Single swaps in a minibinder against a bacterial phage tail assembly protein

The target is a phage tail assembly protein from bacteria, or possibly one domain of it.

Target sequence: MKKNITLTINGDDIRFEVDNDDYNKFVNEMQPTSKVAPAQNFLMRTVVADDKDALKKLLELPGAGIDIVGNLVQEYTPALSITVGKSSVPPSE

Starting binder sequence: SNNDPKILEVLQKGDYRFYLIKNAKGQMILQAVGSSPESKKAIPKAFEKYIEKKAGKKQFPISNFLVFEDATLEELKEVADEIYDILQQ

Computed backbone of the complex, before any changes:
Amino acid sequence: MKKNITLTINGDDIRFEVDNDDYNKFVNEMQPTSKVAPAQNFLMRTVVADDKDALKKLLELPGAGIDIVGNLVQEYTPALSITVGKSSVPPSE
Amino acid sequence: SNNDPKILEVLQKGDYRFYLIKNAKGQMILQAVGSSPESKKAIPKAFEKYIEKKAGKKQFPISNFLVFEDATLEELKEVADEIYDILQQ
């Protein structure tokens, strides 16, 4: 399921389309000591085409990719949690 | 043939949810997510503080992810407990 997420970063709205395959690739690419490249790959793979140049400019800032991915994934991951109605754990009233 | 990461366990601790994940390369991953803007914002600082305590420092967590080459599931649960303790400070 694709989810559309907009982040406001330094006053710019950057739009992303994220699905479970994007998330799974990101999780599989991570290394204990090499996290910048997986973060950049995830962002460039998921950014809406019209916003790609603005994102590239933001990524020139040190550590920006790591910060942006963290916010993006937190917005994506809660959506996955909302779909837990298929879980064997009964929902609370 | 199983290329997808596996979520081995999900732990709910207050306003935080921890995903304990094994990826396709066999690495163990701890992901944390907050339920409110405040809890979401607190996670990167807690992960940095955890790394400073354990490794002396130089590694950047990806904001709400920690990656371990050879941690066990029980070790990841211990990490989640330590991070939650930091978040409660």

Every structure and binding effect described here is a computational prediction rather than a measurement.

The first mutant is P37->E, in the binder's first helix, where the proline makes no lasting contact with the target. The swap is classified as affinity-neutral in the prediction. The new glutamate lies near the target's E75, bringing two negative charges together. Any repulsion appears to cost little, perhaps because the side chains are free to turn toward solvent. The starting sequence remains the baseline.

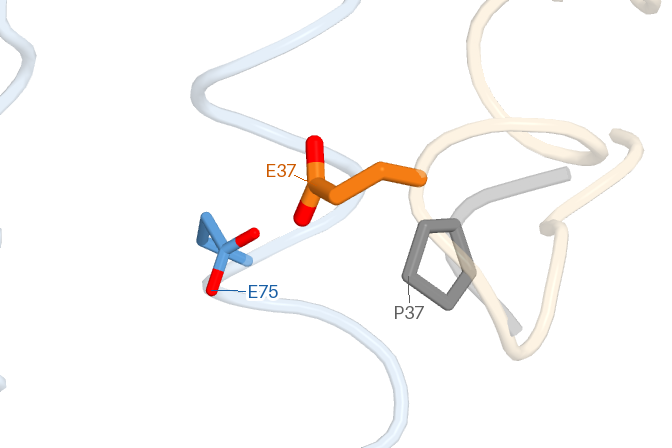
P37->E is shown with the target's E75, with the old side chain in gray, the new one in orange and the target residue in blue. The close-ups each come from a single predicted structure, whose polar contacts are dashed; a bond that most other predictions lack is treated as absent in the text.

N3->S changes a loop residue near the binder's N terminus whose backbone forms a hydrogen bond with the target's N28. If this swap is applied, binding is predicted to stay flat. Serine keeps the hydrogen bond, as is reasonable for an interaction made by the main chain. Elsewhere, binder I62 loses contact with target I66, with no evident penalty. The baseline keeps N3.

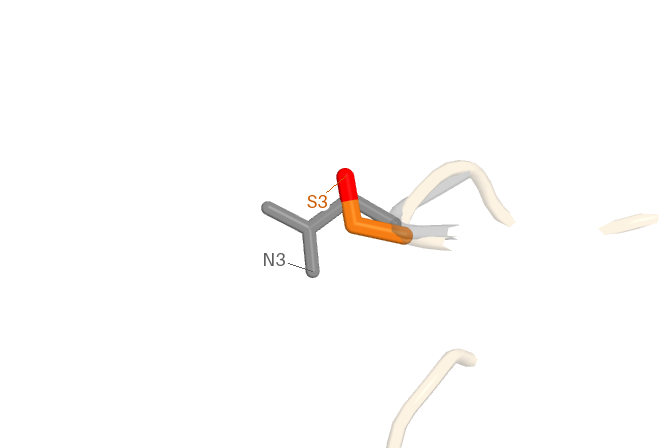
N3->S is shown in close-up, with no target residue near enough to be drawn.

Q27->N shortens a side chain on the binder's third strand that only grazes the target's M30, Q31 and P32. Against the target, this variant performs on par with the baseline in the prediction. The asparagine forms a hydrogen bond to the backbone of target M30. Binder K25 and F60 both reach target Q31, and F60 also meets target P32, while binder I62 lets go of target F26. An exposed hydrogen bond largely replaces one to water, which may explain why it brings no net gain. The swap is not adopted.

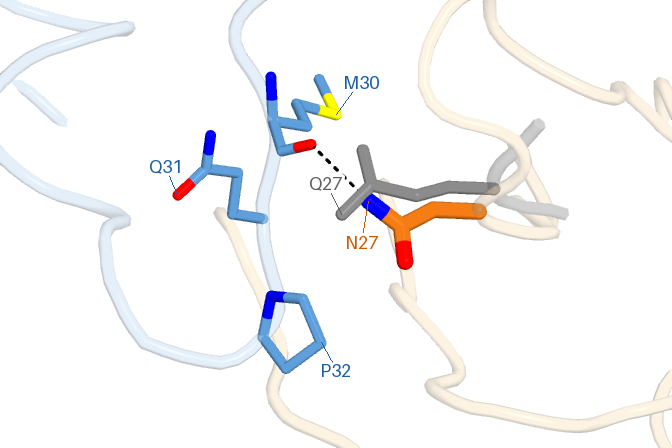
Q27->N is shown with the target's M30, Q31 and P32.

P61->E falls on the binder's fourth strand, where the proline sits at the fringe of the target's K35 and I66. The predicted consequence is preserved binding. The glutamate forms both a salt bridge and a backbone hydrogen bond with target K35, and binder R17 and F60 pick up contacts. However, binder Y19 leaves target T77, and binder I29 leaves target V27 and M30. The new charge pairing may simply be offset by this lost packing. The baseline is unchanged.

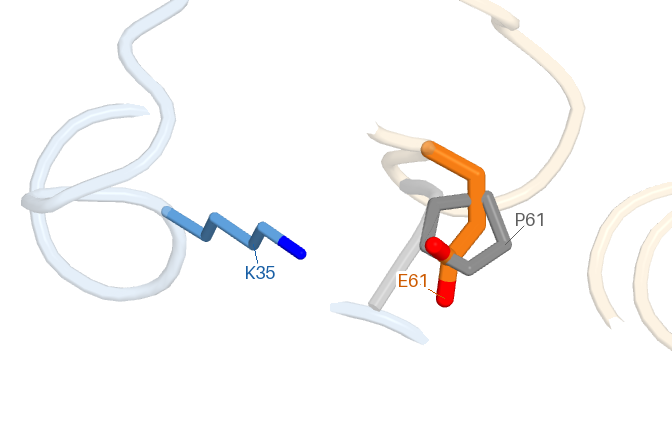
P61->E is shown with the target's K35, with the old binder superimposed on the new pose.

E69->S alters a binder loop residue that rests against the target's P32. The swap likely makes the binder neither tighter nor looser than the baseline, according to the model. The shorter serine hardly reaches that proline, and the contact between binder I62 and target I66 also drops out. The glutamate's contact with P32 therefore seems to contribute little. E69 stays in the baseline.

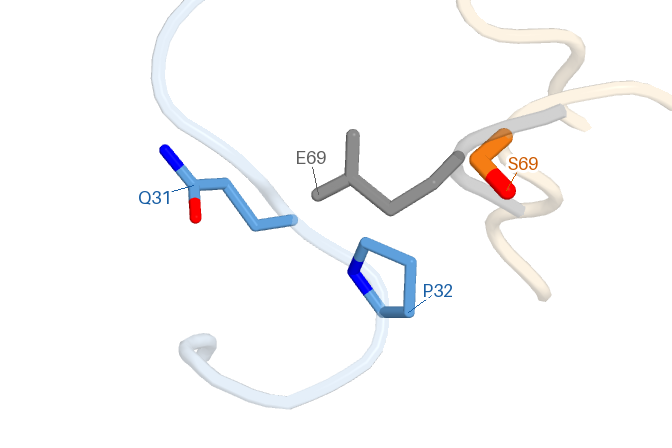
E69->S is shown with the target's Q31 and P32.

F60->T replaces an aromatic residue on the binder's fourth strand whose backbone is hydrogen-bonded to the target's K35. The mutant's predicted classification is affinity-neutral. Threonine only brushes target P32 and K35, the hydrogen bond is no longer seen, and binder I62 again parts from target I66. Neither the ring nor that bond appears essential in this background. The swap is not carried forward.

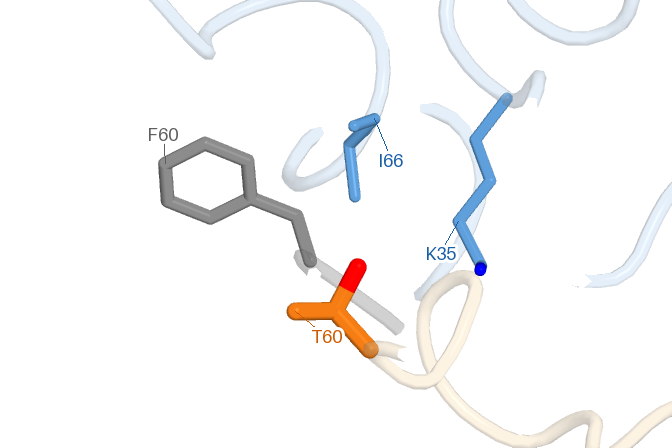
F60->T is shown with the target's K35 and I66.

A24->E lies in the loop after the binder's second strand, where the alanine's backbone forms a hydrogen bond with the target's N28. With this swap applied, binding is expected to hold level. The glutamate retains the bond and also lays its side chain against N28. As at binder position 3, the interaction with N28 depends on the main chain, and the added contact between polar side chains seems to be worth little. The baseline keeps alanine.

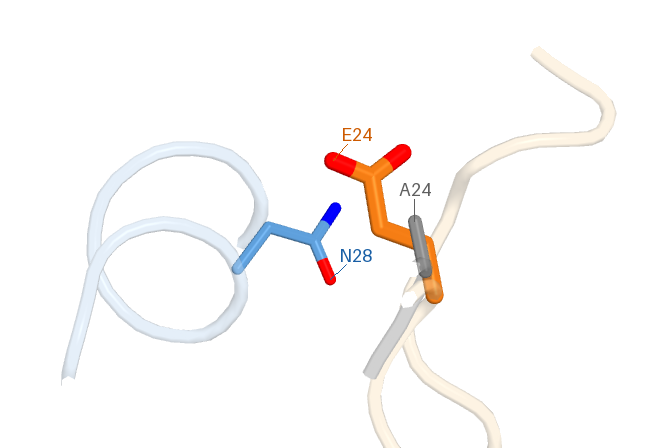
A24->E is shown with the target's N28.

Q59->D is on the binder's fourth strand, where the glutamine has only glancing contact with the target's P32 and T33. The variant's computed performance matches that of the baseline. The aspartate is just as peripheral, skirting target P32 and K35. Although its charge complements the lysine, no salt bridge forms, probably because the short side chain is not placed to make one. The baseline remains the starting sequence.

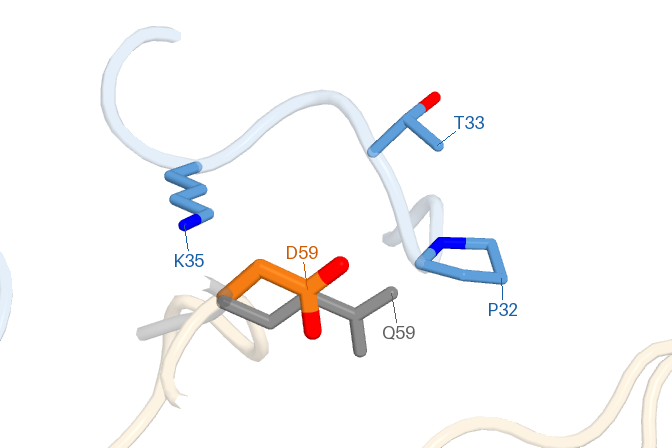
Q59->D is shown with the target's P32, T33 and K35.

Q27->M returns to the third-strand glutamine that lies loosely beside the target's M30, Q31 and P32. The predicted consequence is strengthened binding. Methionine settles against target P32, although binder K25 gives up its hydrogen bond to the backbone of target N28. A flexible, nonpolar side chain can fit against a proline ring without the cost of stripping water from an amide. Together with the neutral result for asparagine, this suggests that the position gains more from hydrophobic contact than from hydrogen bonding. Q27->M is carried forward, and this mutant becomes the baseline.

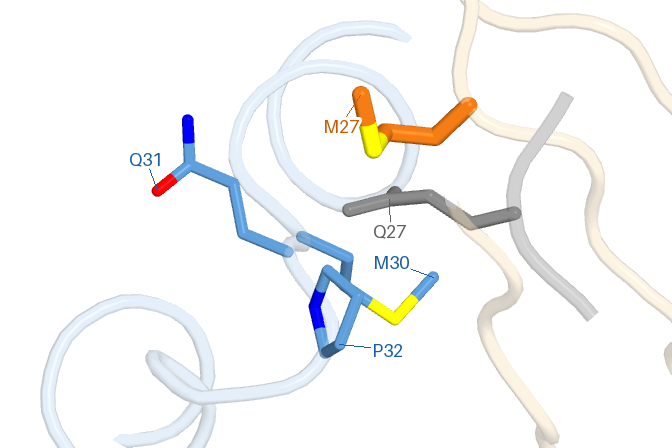
Q27->M is shown with the target's M30, Q31 and P32.

G34->P changes a glycine on the binder's third strand whose backbone is hydrogen-bonded to the target's Q74. In the model, the swap likely makes the binder looser than the baseline. Proline touches Q74, but the hydrogen bond is gone. Binder F65 gains contact with target Y23, while binder R17, Q31 and V33 lose their packing against target L80, Y23 and A79, respectively. Proline has no backbone NH and cannot adopt many of the conformations open to glycine, so it plausibly breaks the bond and distorts the neighboring strand. Glycine is retained.

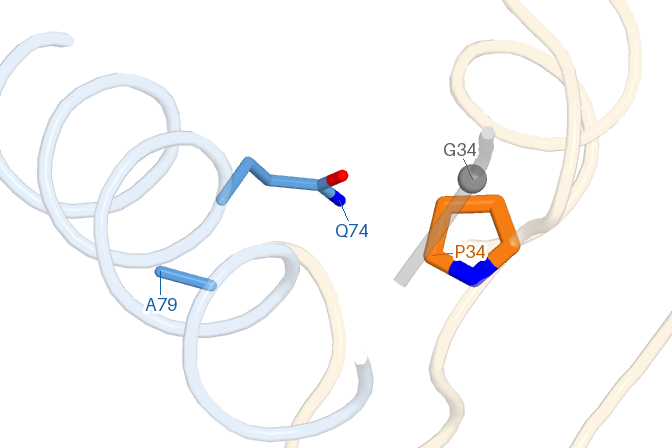
G34->P is shown with the target's Q74 and A79.

L11->Q is on the binder's first strand, at a leucine that does not consistently touch the target. This mutant is classed as affinity-neutral by the prediction. The glutamine also stays clear of the target. The position seems to lie outside the interface and to tolerate a polar side chain. The baseline does not change.

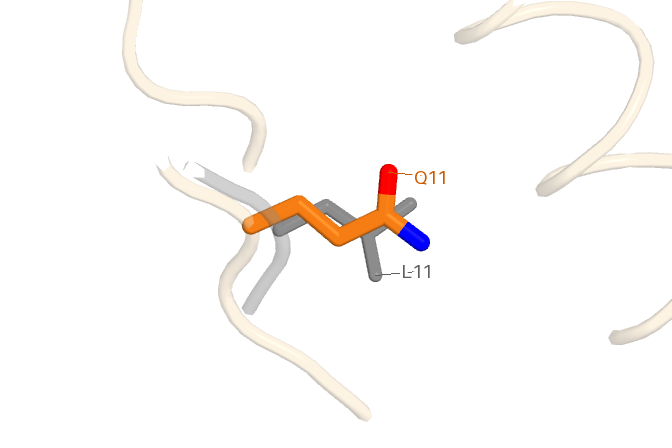
L11->Q is shown in close-up, with no target residue within drawing range.

P5->F replaces a proline in the binder's N-terminal loop that nestles against N24, V27 and N28 on a target helix. If the swap is applied, binding is predicted to go down. The phenylalanine contacts target Y23, N24 and V27 but not N28, and the binder shifts its pose. Binder A24, K25 and F60 make new contacts, whereas binder R17, I29 and V33 come away from target L80, V27 and A79, respectively. The ring is probably too large for the spot the compact proline fills, and the loop may also miss proline's rigidity. The baseline keeps P5.

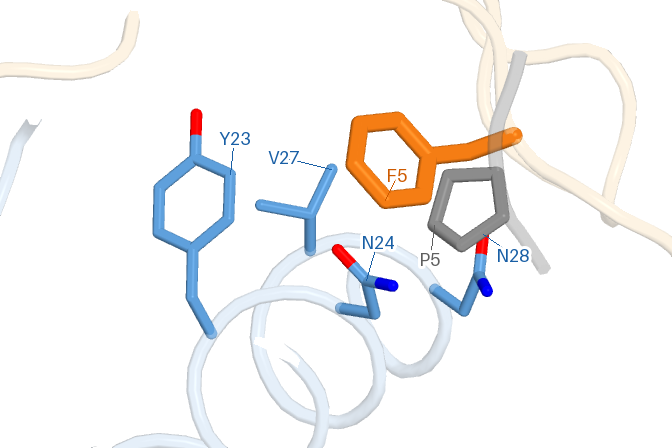
P5->F is shown with the target's Y23, N24, V27 and N28.

K40->S is in the binder's first helix, where the lysine lies against the target's Q74, makes a backbone hydrogen bond with it and forms a salt bridge with the target's E75. The variant is predicted to perform about as well as the baseline. Serine hydrogen-bonds to Q74, but the salt bridge disappears. Elsewhere, binder V10 and M27 gain contacts and binder K25 recovers its bond to target N28, while binder I29, V33 and V67 lose some packing. The salt bridge thus appears dispensable, possibly because it is exposed to solvent or because the other changes compensate. The swap is not adopted.

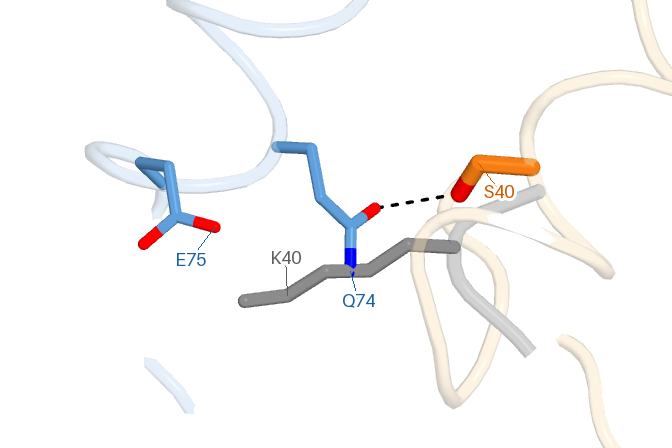
K40->S is shown with the target's Q74 and E75.

I21->Y sits on the binder's second strand, where the isoleucine falls just short of firm contact with the target's Y23 and V27. The predicted consequence is greatly weakened binding. The tyrosine presses against both residues and forms a hydrogen bond with Y23, and binder A24, F60 and N64 add contacts. At the same time, binder I29 loses target V27, binder Q31 loses its packing against target Y23, and binder V67 loses target Q31. The likely explanation is crowding, with the bulky ring taking over surface that neighboring binder residues had used. Its own new contacts evidently do not make up for this, and isoleucine stays.

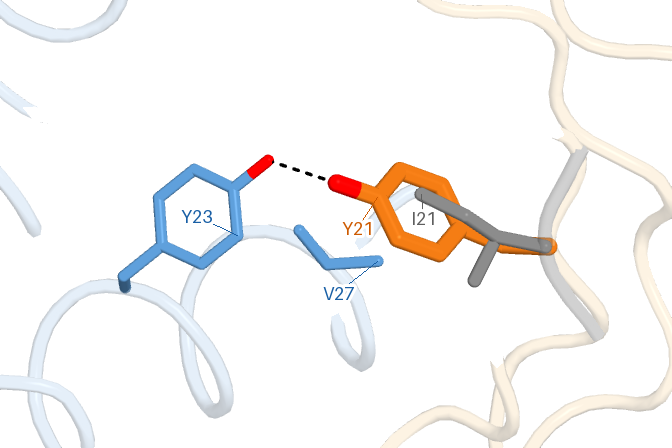
I21->Y is shown with the target's Y23 and V27.

S63->A changes a residue in the loop between the binder's fourth and fifth strands, where serine makes only slight contact with the target's I66 and G70. The swap likely makes the binder tighter than the baseline, by prediction. Alanine sits against target I66. Farther away, binder I7 and Y19 meet target I82 and binder K25 regains its hydrogen bond to the backbone of target N28, while binder R17 leaves target L80 and binder I29 leaves target V27 and M30. Removing a hydroxyl beside a hydrophobic side chain probably allows closer contact at a lower desolvation cost, though the distant changes may also contribute. S63->A joins Q27->M in the new baseline.

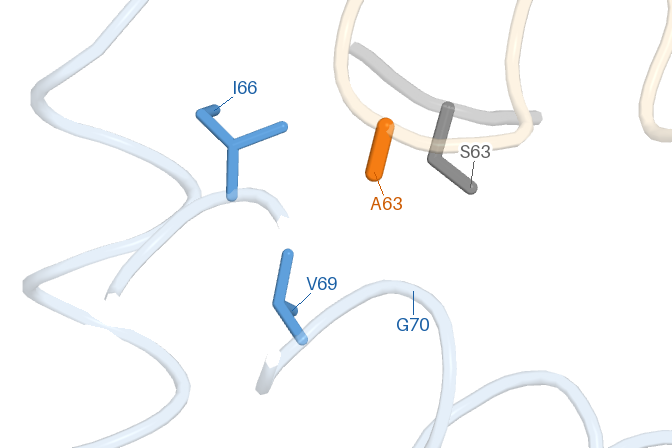
S63->A is shown with the target's I66, V69 and G70.

I51->P is in the binder's first helix, at an isoleucine with no regular contact with the target. The mutant's predicted classification is affinity-reducing. Proline does not touch the target either. Binder I29 regains target M30, but binder I7 loses target I82 and binder I62 loses target F26. Direct contacts at position 51 cannot explain the result. Proline interrupts helical hydrogen bonding, so it may disturb the fold that holds the binding face in place. The swap is discarded.

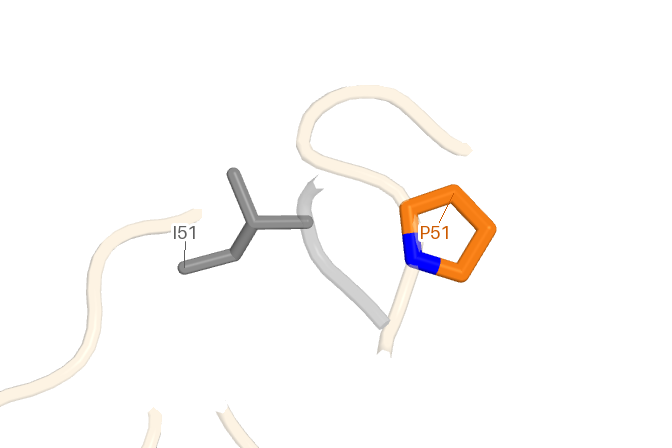
I51->P is shown in close-up, with no target residue close enough to appear.

The best design overall is Q27->M + S63->A. Its predicted binding is far better than that of the starting sequence, and its interface is modelled with confidence.

Final binder sequence: SNNDPKILEVLQKGDYRFYLIKNAKGMMILQAVGSSPESKKAIPKAFEKYIEKKAGKKQFPIANFLVFEDATLEELKEVADEIYDILQQ

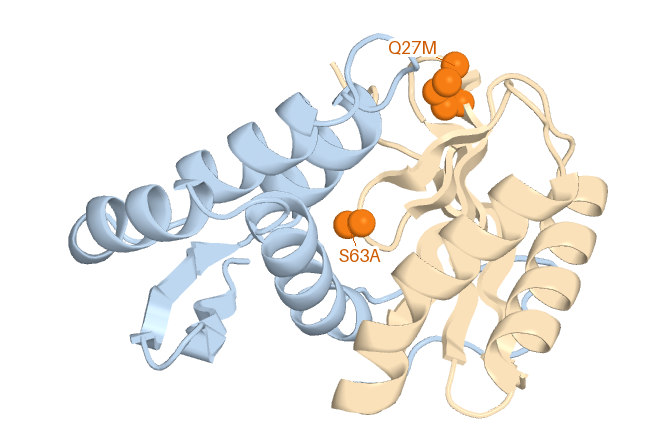
The final complex is shown with the target in pale blue, the binder in pale orange and the side chains that differ from the start as orange spheres.

Against this target, the predictions favor a binder with a largely nonpolar center held in place by hydrogen bonds. In the final model, binder F65 covers target Y23, F26, V27, M30 and V73, with binder I62 and V67 also meeting M30. Binder I7, V10 and Y19 gather around target I82. Binder Q31 hydrogen-bonds to target Y23 and T77, and binder N23 to the backbone of target V27 and M30. These positions are not varied here, so their importance is inferred from the structure alone. Backbone hydrogen bonds from binder N3 and A24 to target N28, and from binder G34 and K40 to target Q74, secure the edges.

Among the binder positions tested, the predictions favor methionine at 27, beside target Q31 and P32, and the small, nonpolar alanine at 63, against target I66. They also favor keeping the compact proline at 5, isoleucine at 21 and glycine at 34. Adding a salt bridge to target K35 or removing the one to target E75 leaves predicted affinity about the same, as do the other polar swaps at the rim. The changes to avoid, on these predictions, are large aromatic rings at binder positions 5 and especially 21, and prolines at position 34 or within the helix at 51.